# Varying a nanobody against Pseudomonas QslA

The starting design was a 126-residue nanobody (VHH) set against a largely helical surface of its target, a LasR-specific antiactivator QslA domain-containing protein from Pseudomonas.

Target sequence: MADTPTPQQYYETLTGRCWLDDVREWRRLQAEAQAAADHYLACPDDFGTPERERLEREWRTINERAGAFWQRMWGNLDRQ

Starting design: QVQLVESGGGLVQAGGSLRLSCAASGLTSSIYAMAWFRRAPGKEREFVAAIRWSDGGTYYADSVKGRFTISRDHAKNTVSLQMNSLRPEDTAVYYCAASSARLEYFLKTEEVFQYWGQGTRVTVSA

Folding the sequences together gives this model.
Amino acid sequence: MADTPTPQQYYETLTGRCWLDDVREWRRLQAEAQAAADHYLACPDDFGTPERERLEREWRTINERAGAFWQRMWGNLDRQ
Amino acid sequence: QVQLVESGGGLVQAGGSLRLSCAASGLTSSIYAMAWFRRAPGKEREFVAAIRWSDGGTYYADSVKGRFTISRDHAKNTVSLQMNSLRPEDTAVYYCAASSARLEYFLKTEEVFQYWGQGTRVTVSA
């Protein structure tokens, strides 16, 4: 029962960063990516059309930015 | 560097079944775990199921246990979600996610997943 830390305890012990601040920013980026994905999913145009490709690129750009922030949060774990 | 593409969503009547797929491409050797999350209209994204890459261990939200099965096709870098006995409350956009970090304690926590797909819409009609 008590052997498993909470995500906050684990993150702050391991990284020295504030969990709540970083999660707030990560969630902000995720919300932006989800909105772009919703826009893409709502597009009535067929796959391969210019508008659908534009919406996919917009989502991909935001999604990659969110992934980069994730790497700043957790990336040092890979250097163990 | 990993791209995830979901497929298999659609409209289905309550009691029916759907199978979702998520294809991973890019630096897939870095993947530690993959998961499905879902977002119902007006709600936050919630955990559905996860599978650990190393040993195939699986995890499920209580609301889907016994109805949904996550599985991995290692040869195709594909994770699937078989959804049986679907209910209207399963209506959501379903997202595939992947983690490159060995954070096995937290595979239900959306913040430990680095890569996300665009989602696939599932609608379950009464």
């Amino acid at each position: 029962m008590a052997d498993t830390p909470t995500p906050q305890q684990y993150y702050e012990t391991l990284t020295g960063r504030c969990w709540l601040d970083d999660v707030r920013e990560w969630r902000r980026l995720q919300a932006e990516a989800q909105a772009a994905a919703d826009h893409y999913l709502a597009c009535p145009d067929d796959f391969g059309t210019p508008e659908r490709e534009r919406l996919e690129r917009e989502w991909r750009t935001i999604n990659e930015r969110a992934g980069a922030f994730w790497q700043r949060m957790w990336g040092n774990l890979d250097r163990q | 560097q990993v791209q995830l593409v979901e497929s298999g969503g659609g409209l289905v009547q309550a009691g029916g079944s759907l199978r979702l797929s998520c294809a991973a491409s890019g630096l897939t050797s870095s993947i530690y775990a993959m998961a499905w999350f879902r977002r119902a209209p007006g709600k936050e994204r919630e955990f559905v199921a996860a599978i650990r890459w190393s040993d195939g261990g699986t995890y499920y939200a209580d609301s889907v246990k016994g109805r949904f099965t996550i599985s991995r096709d290692h040869a195709k870098n594909t994770v699937s979600l078989q959804m049986n006995s679907l209910r209207p409350e399963d209506t959501a956009v379903y997202y595939c996610a992947a983690s490159s970090a060995r954070l096995e304690y937290f595979l239900k926590t959306e913040e430990v997943f680095q890569y996300w797909g665009q989602g696939t819409r599932v609608t379950v009609s009464a």

Every structure and binding outcome here was a prediction from a modeled interface, not a measurement. Numbering is sequential along each chain rather than by antibody convention, and residues are the binder's unless labeled as the target's.

Both the framework and the CDR3 loop met the target. In the framework, Arg39 formed a salt bridge with target Asp38, Arg45 hydrogen-bonded to target Gln30, and Trp116 rested on target Trp26. CDR3 spanned the target's N-terminal segment and its Trp70 and Trp74.

## Candidate 1

In the Glu111Phe and Phe113Trp variant, predicted recognition of the target was poorer than in the parent sequence, here the starting design. Glu111 had formed a salt bridge with target Arg27, while Phe113 had grazed target Trp26 and Trp70. Bulkier rings may have crowded this surface, but no reliable pose emerged.

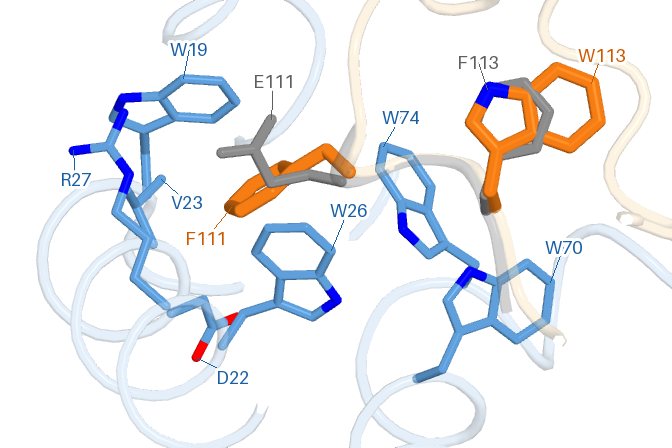
Glu111Phe and Phe113Trp near target Trp26, Arg27 and Trp70, with old side chains gray, new ones orange and target residues blue. In every panel, a dashed line is a polar contact in that particular model; only those that persist from model to model count as bonds in the text.

## Candidate 2

After Leu103Gly and Gln114Asp, predicted binding was far worse than the parent's. Leu103 had nestled against target Tyr10, Trp74 and Leu77, and Gln114 had leaned on target Trp70 and hydrogen-bonded to target Gln71. The variant could not be placed confidently; lost hydrophobic contact or the added charge could have been responsible.

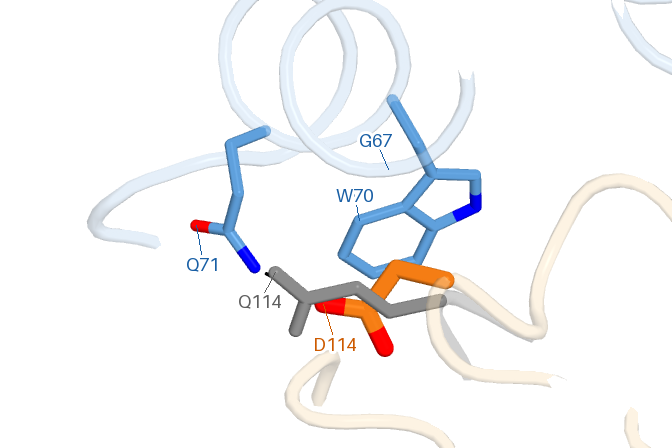
Gln114Asp beside target Gly67, Trp70 and Gln71.

## Candidate 3

Against the parent sequence, Leu103Phe, Val112Ile, Phe113Tyr and Gln114Asp were predicted to make a far poorer binder. Val112 and Phe113 had been marginal contacts, making the other two positions likelier suspects, though no dependable pose supported that inference.

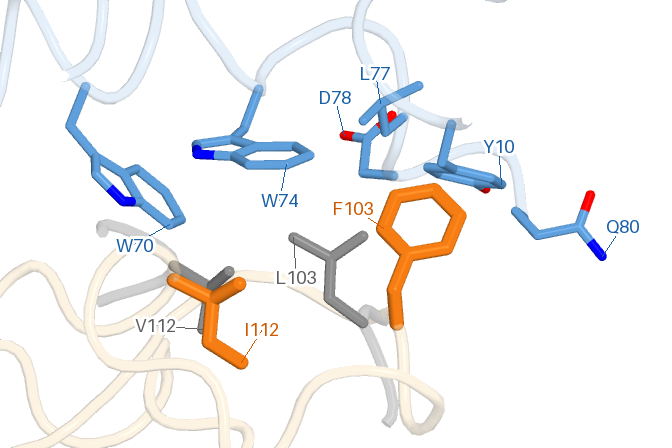
Leu103Phe and Val112Ile among target Tyr10, Trp70 and Trp74.

## Candidate 4

With Leu103Ile and Gln114Asp, predicted recognition was far poorer than the parent's, and the pose was uncertain. Isoleucine kept the hydrophobic character but branched nearer the backbone. Asp114 had again accompanied a large loss, but always alongside a mutation at 103, so their effects stayed entangled.

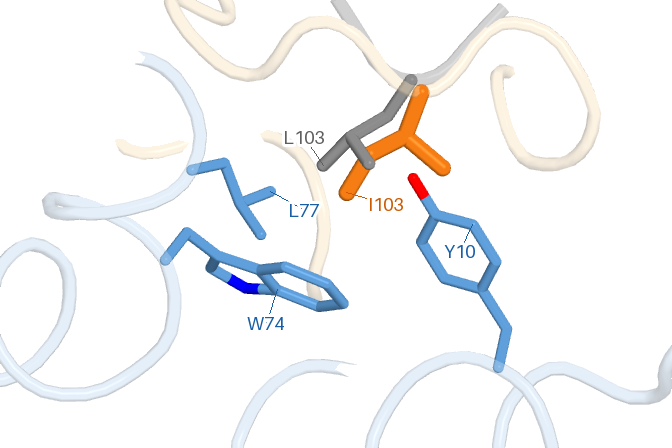
Leu103Ile beside target Tyr10, Trp74 and Leu77.

## Candidate 5

After Leu103Val and Phe113Trp, modeled binding was far worse than the parent's. Valine may have fallen short of leucine's hydrophobic patch, or tryptophan may have been too large beside target Trp70. No trustworthy pose distinguished these possibilities.

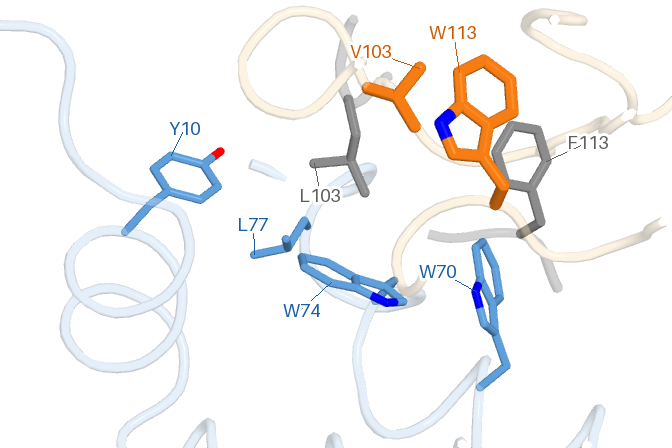
Leu103Val and Phe113Trp near target Tyr10, Trp70 and Trp74.

## Candidate 6

Leu103Asp alone was predicted to leave a poorer binder than the parent sequence. The pose was unresolved, but this single mutation suggested that the patch of target Tyr10, Trp74 and Leu77 suited leucine better than a carboxylate, which is costly to remove from water.

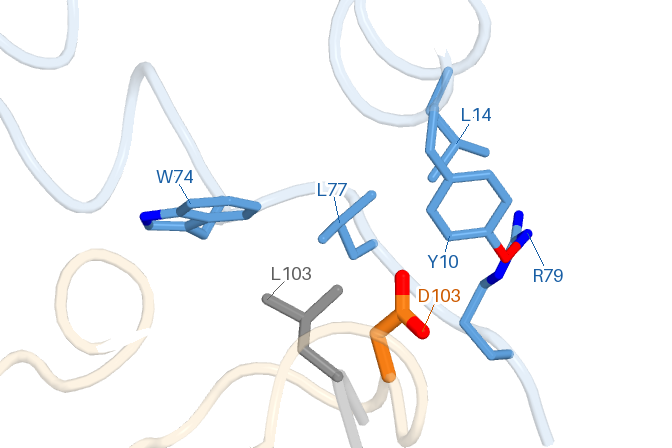
Leu103Asp near target Tyr10, Trp74 and Leu77.

## Candidate 7

In the Arg102Asp variant, predicted recognition improved over the parent sequence, and the mutation was carried forward. Neither residue touched the target consistently, so contacts did not explain the gain.

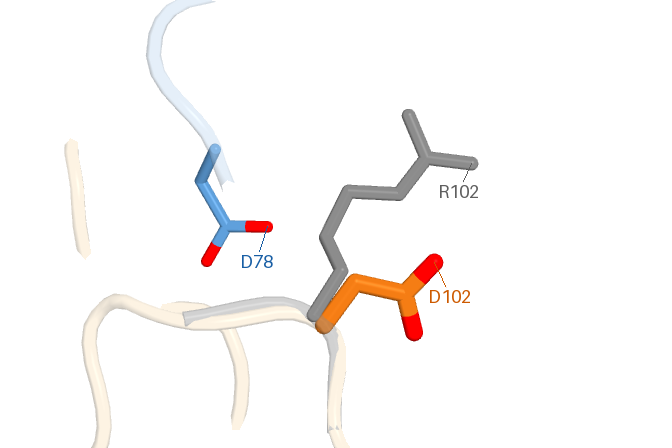
Arg102Asp with target Asp78.

## Candidate 8

After Ala101Lys, computed binding was far worse than the new parent's. Alanine had touched target Trp70; lysine also reached target Trp74, and Tyr105 and Phe106 gained aromatic contacts. However, the pose shifted, breaking the polar links from Arg39 to target Gln34 and Asp38 and from Arg45 to target Gln30. Those framework losses probably outweighed the local gains.

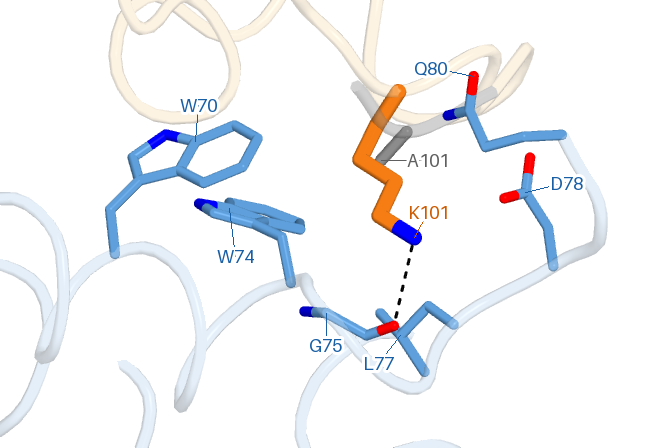
Ala101Lys beside target Trp70, Trp74 and Asp78.

## Candidate 9

Against the parent sequence, Phe106Leu, Glu111Leu, Phe113Ile and Gln114Leu were predicted to give a far poorer binder, with no reliable placement. They removed a ring lying along target Pro5 to Pro7, the salt bridge to target Arg27 and hydrogen bonds to target Gly67 and Gln71. Hydrophobicity alone apparently could not replace that combination.

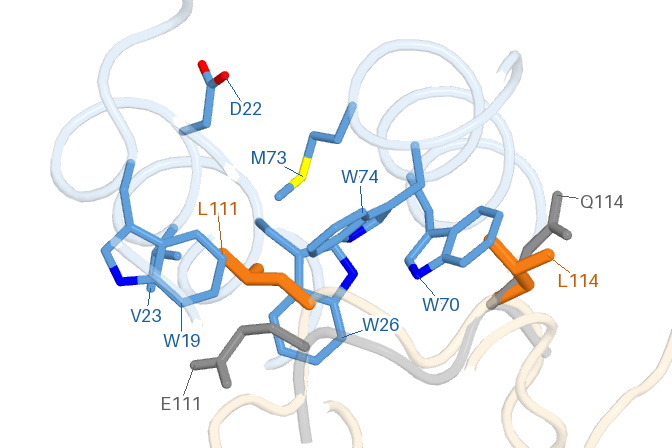
Glu111Leu and Gln114Leu laid onto the earlier design's pose, near target Trp26, Trp70 and Trp74.

## Candidate 10

With Ser100Gly and Ala101Gly, predicted recognition improved over the parent sequence, and both were kept. Position 100 remained marginal, while 101 traded its packing against target Trp70 for glancing contact with target Trp70, Leu77 and Asp78. The contacts offered little explanation; glycine's backbone freedom may have helped the loop settle.

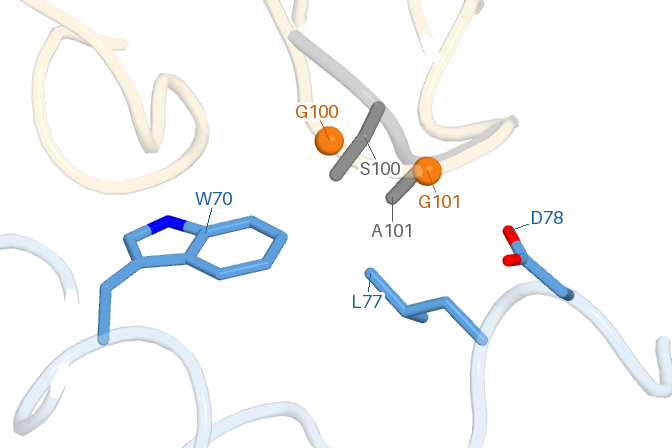
Ser100Gly and Ala101Gly near target Trp70, Leu77 and Asp78.

## Candidate 11

After Leu103Ser, Thr109Ala, Val112Phe and Phe113Tyr, predicted binding was far worse than the parent's. Leu103 had occupied its hydrophobic patch, Thr109 had met target Pro7, and Val112 had met target Trp74. Shrinking the first two or enlarging the third could have spoiled the fit, but the new pose was uncertain.

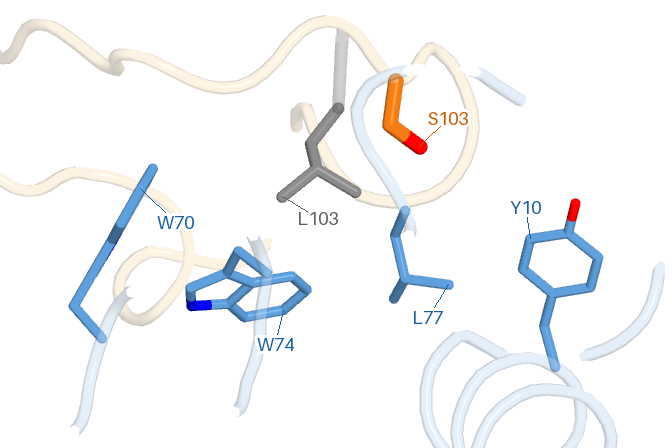
Leu103Ser among target Tyr10, Trp70, Trp74 and Leu77.

## Candidate 12

Gly101Leu, Phe106Tyr, Glu111Val and Phe113Tyr were predicted to make a better binder than the parent sequence, and all were carried forward. Leu101 lay against target Trp70 and Trp74. Tyr106 preserved the ring contacts, reached target Thr4 and added a hydrogen bond to the backbone of target Pro5, while Tyr113 stayed peripheral.

Val111 gave up the salt bridge but still touched target Trp19 and Trp26, so that charge pair was evidently dispensable here. Elsewhere, Leu103 lost target Trp74 and Leu77, and Gln114 lost its bond to target Gly67. No single mutation could be credited.

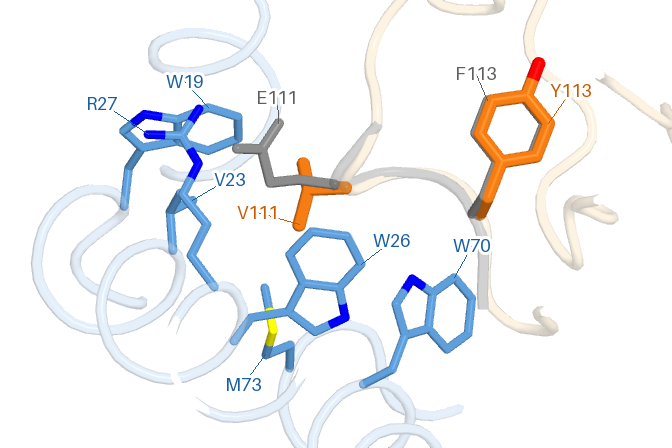
Glu111Val and Phe113Tyr near target Trp19, Trp26, Arg27 and Trp70.

## Candidate 13

In the Tyr32Phe and Leu101Gly variant, predicted recognition about equaled that of the parent sequence, which was retained. Phe32, in CDR1, only brushed target Arg79. Glycine surrendered leucine's packing, but Leu103 regained target Trp74 and Leu77 and Gln114 recovered its bond to target Gly67, perhaps compensating.

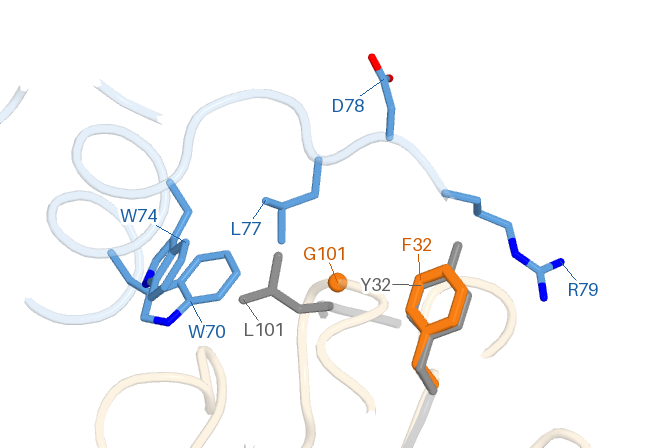
Leu101Gly and Tyr32Phe with target Trp70, Trp74 and Arg79.

## Candidate 14

After Tyr106Val and Val112Ile, modeled binding was far worse than the parent's. Of tyrosine's broad contact with the target's N-terminal segment, valine kept only target Pro7, which Thr109 no longer met. Position 112 remained marginal, so losing the ring and its hydrogen bond was the likelier cause.

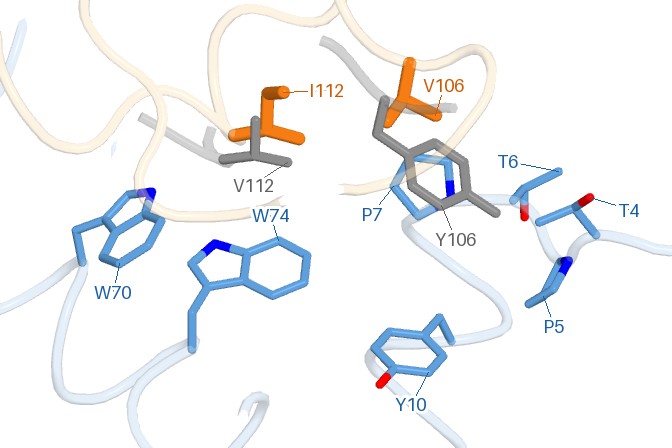
Tyr106Val and Val112Ile near target Pro5, Pro7, Tyr10 and Trp70.

## Candidate 15

Against the parent sequence, Leu101Arg, Tyr106Phe, Thr109Leu and Val112Phe were predicted to leave a poorer binder. Arg101 gained a salt bridge with target Asp78, Leu109 still met target Pro7, and Phe112 pressed against target Trp74. Phe106, however, lost the hydrogen bond and contact with target Thr4 to Thr6, which may have cost more.

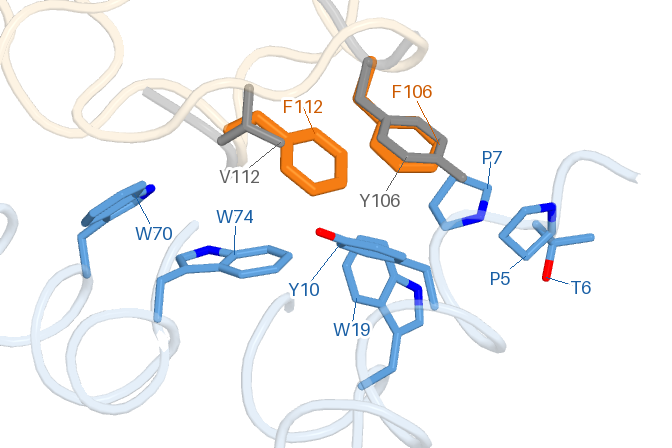
Tyr106Phe and Val112Phe near target Pro5, Pro7, Tyr10 and Trp74.

## Candidate 16

With Thr109Lys alone, predicted recognition was far poorer than the parent's. Threonine had sat against target Pro7. A long, charged side chain probably fitted badly beside that nonpolar ring, although no dependable pose showed how.

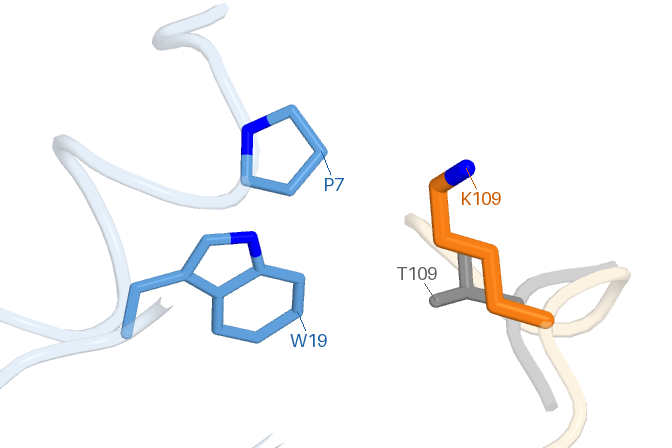
Thr109Lys beside target Pro7 and Trp19.

## Candidate 17

After Leu101Arg, predicted binding was on par with that of the parent sequence, which stayed in place. Arginine kept contact with target Trp70 and Trp74 and added target Leu77, without a salt bridge. This tolerance suggested that candidate 15 suffered from its other mutations, and that charge alone did not explain the Lys101 result in an earlier parent.

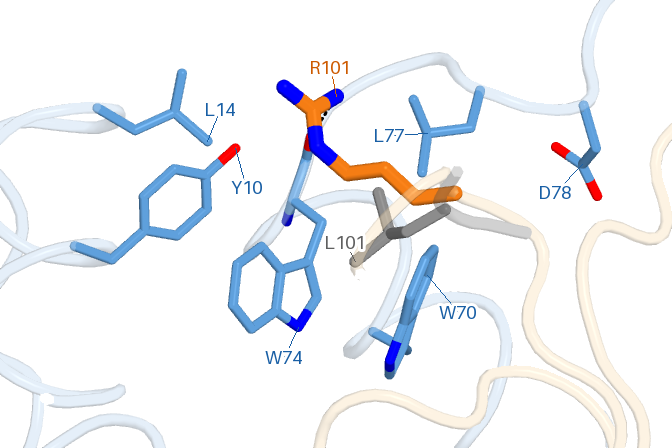
Leu101Arg near target Trp70, Trp74, Leu77 and Asp78.

## Candidate 18

Leu101Tyr, Tyr106Arg, Thr109Ile and Gln114Met were predicted to make a far poorer binder than the parent sequence. Losing the ring at 106 and the amide that bonded to target Gln71 were plausible causes, but the variant could not be placed reliably.

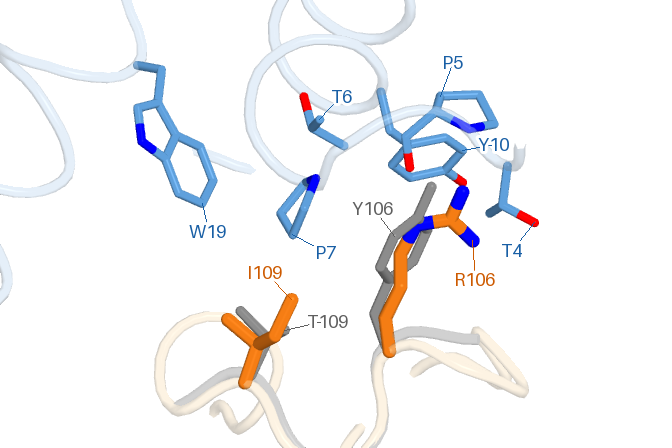
Tyr106Arg and Thr109Ile laid onto the earlier design's pose, near target Pro5, Pro7 and Tyr10.

## The final design and what the target favored

Candidate 12 ranked best overall, with predicted binding far better than the start's and a confidently modeled interface. Relative to the start, it carried Ser100Gly, Ala101Leu, Arg102Asp, Phe106Tyr, Glu111Val and Phe113Tyr.

Final sequence: QVQLVESGGGLVQAGGSLRLSCAASGLTSSIYAMAWFRRAPGKEREFVAAIRWSDGGTYYADSVKGRFTISRDHAKNTVSLQMNSLRPEDTAVYYCAASGLDLEYYLKTEVVYQYWGQGTRVTVSA

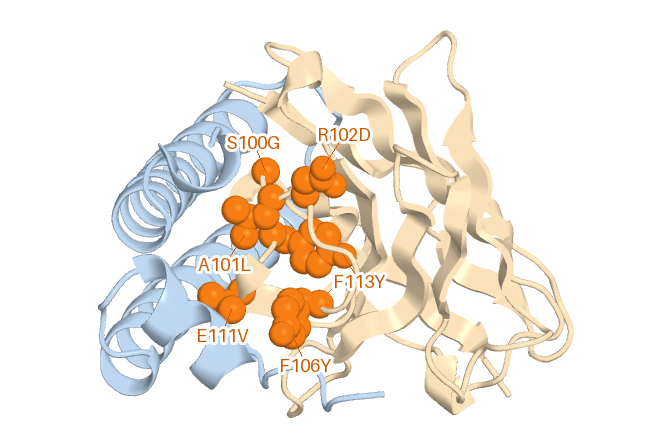
The whole final complex, target pale blue and binder pale orange, with side chains that differ from the start as orange spheres.

The predictions favored keeping both parts of the interface seated. The framework, never mutated, supplied polar links through Arg39 and Arg45 and packing through Val93, Tyr95, Trp116 and Gln118. In CDR3, the preferred pattern was leucine at 103 against target Tyr10, an aromatic ring at 106 (tyrosine in the best design) along the N-terminal segment, threonine at 109, compact valine at 111 against the target's tryptophans, and glutamine at 114 bonded to target Gln71. Several of these preferences rested on combined mutations. Aspartate was favored over arginine at 102, while 101 accepted leucine, glycine or arginine.

The predictions argued against aspartate at 103, lysine at 101 or 109 and, less directly, other replacements of Leu103, loss of the ring at 106 or replacement of Gln114. They also cautioned against extra loop contacts that came at the expense of the framework's polar links.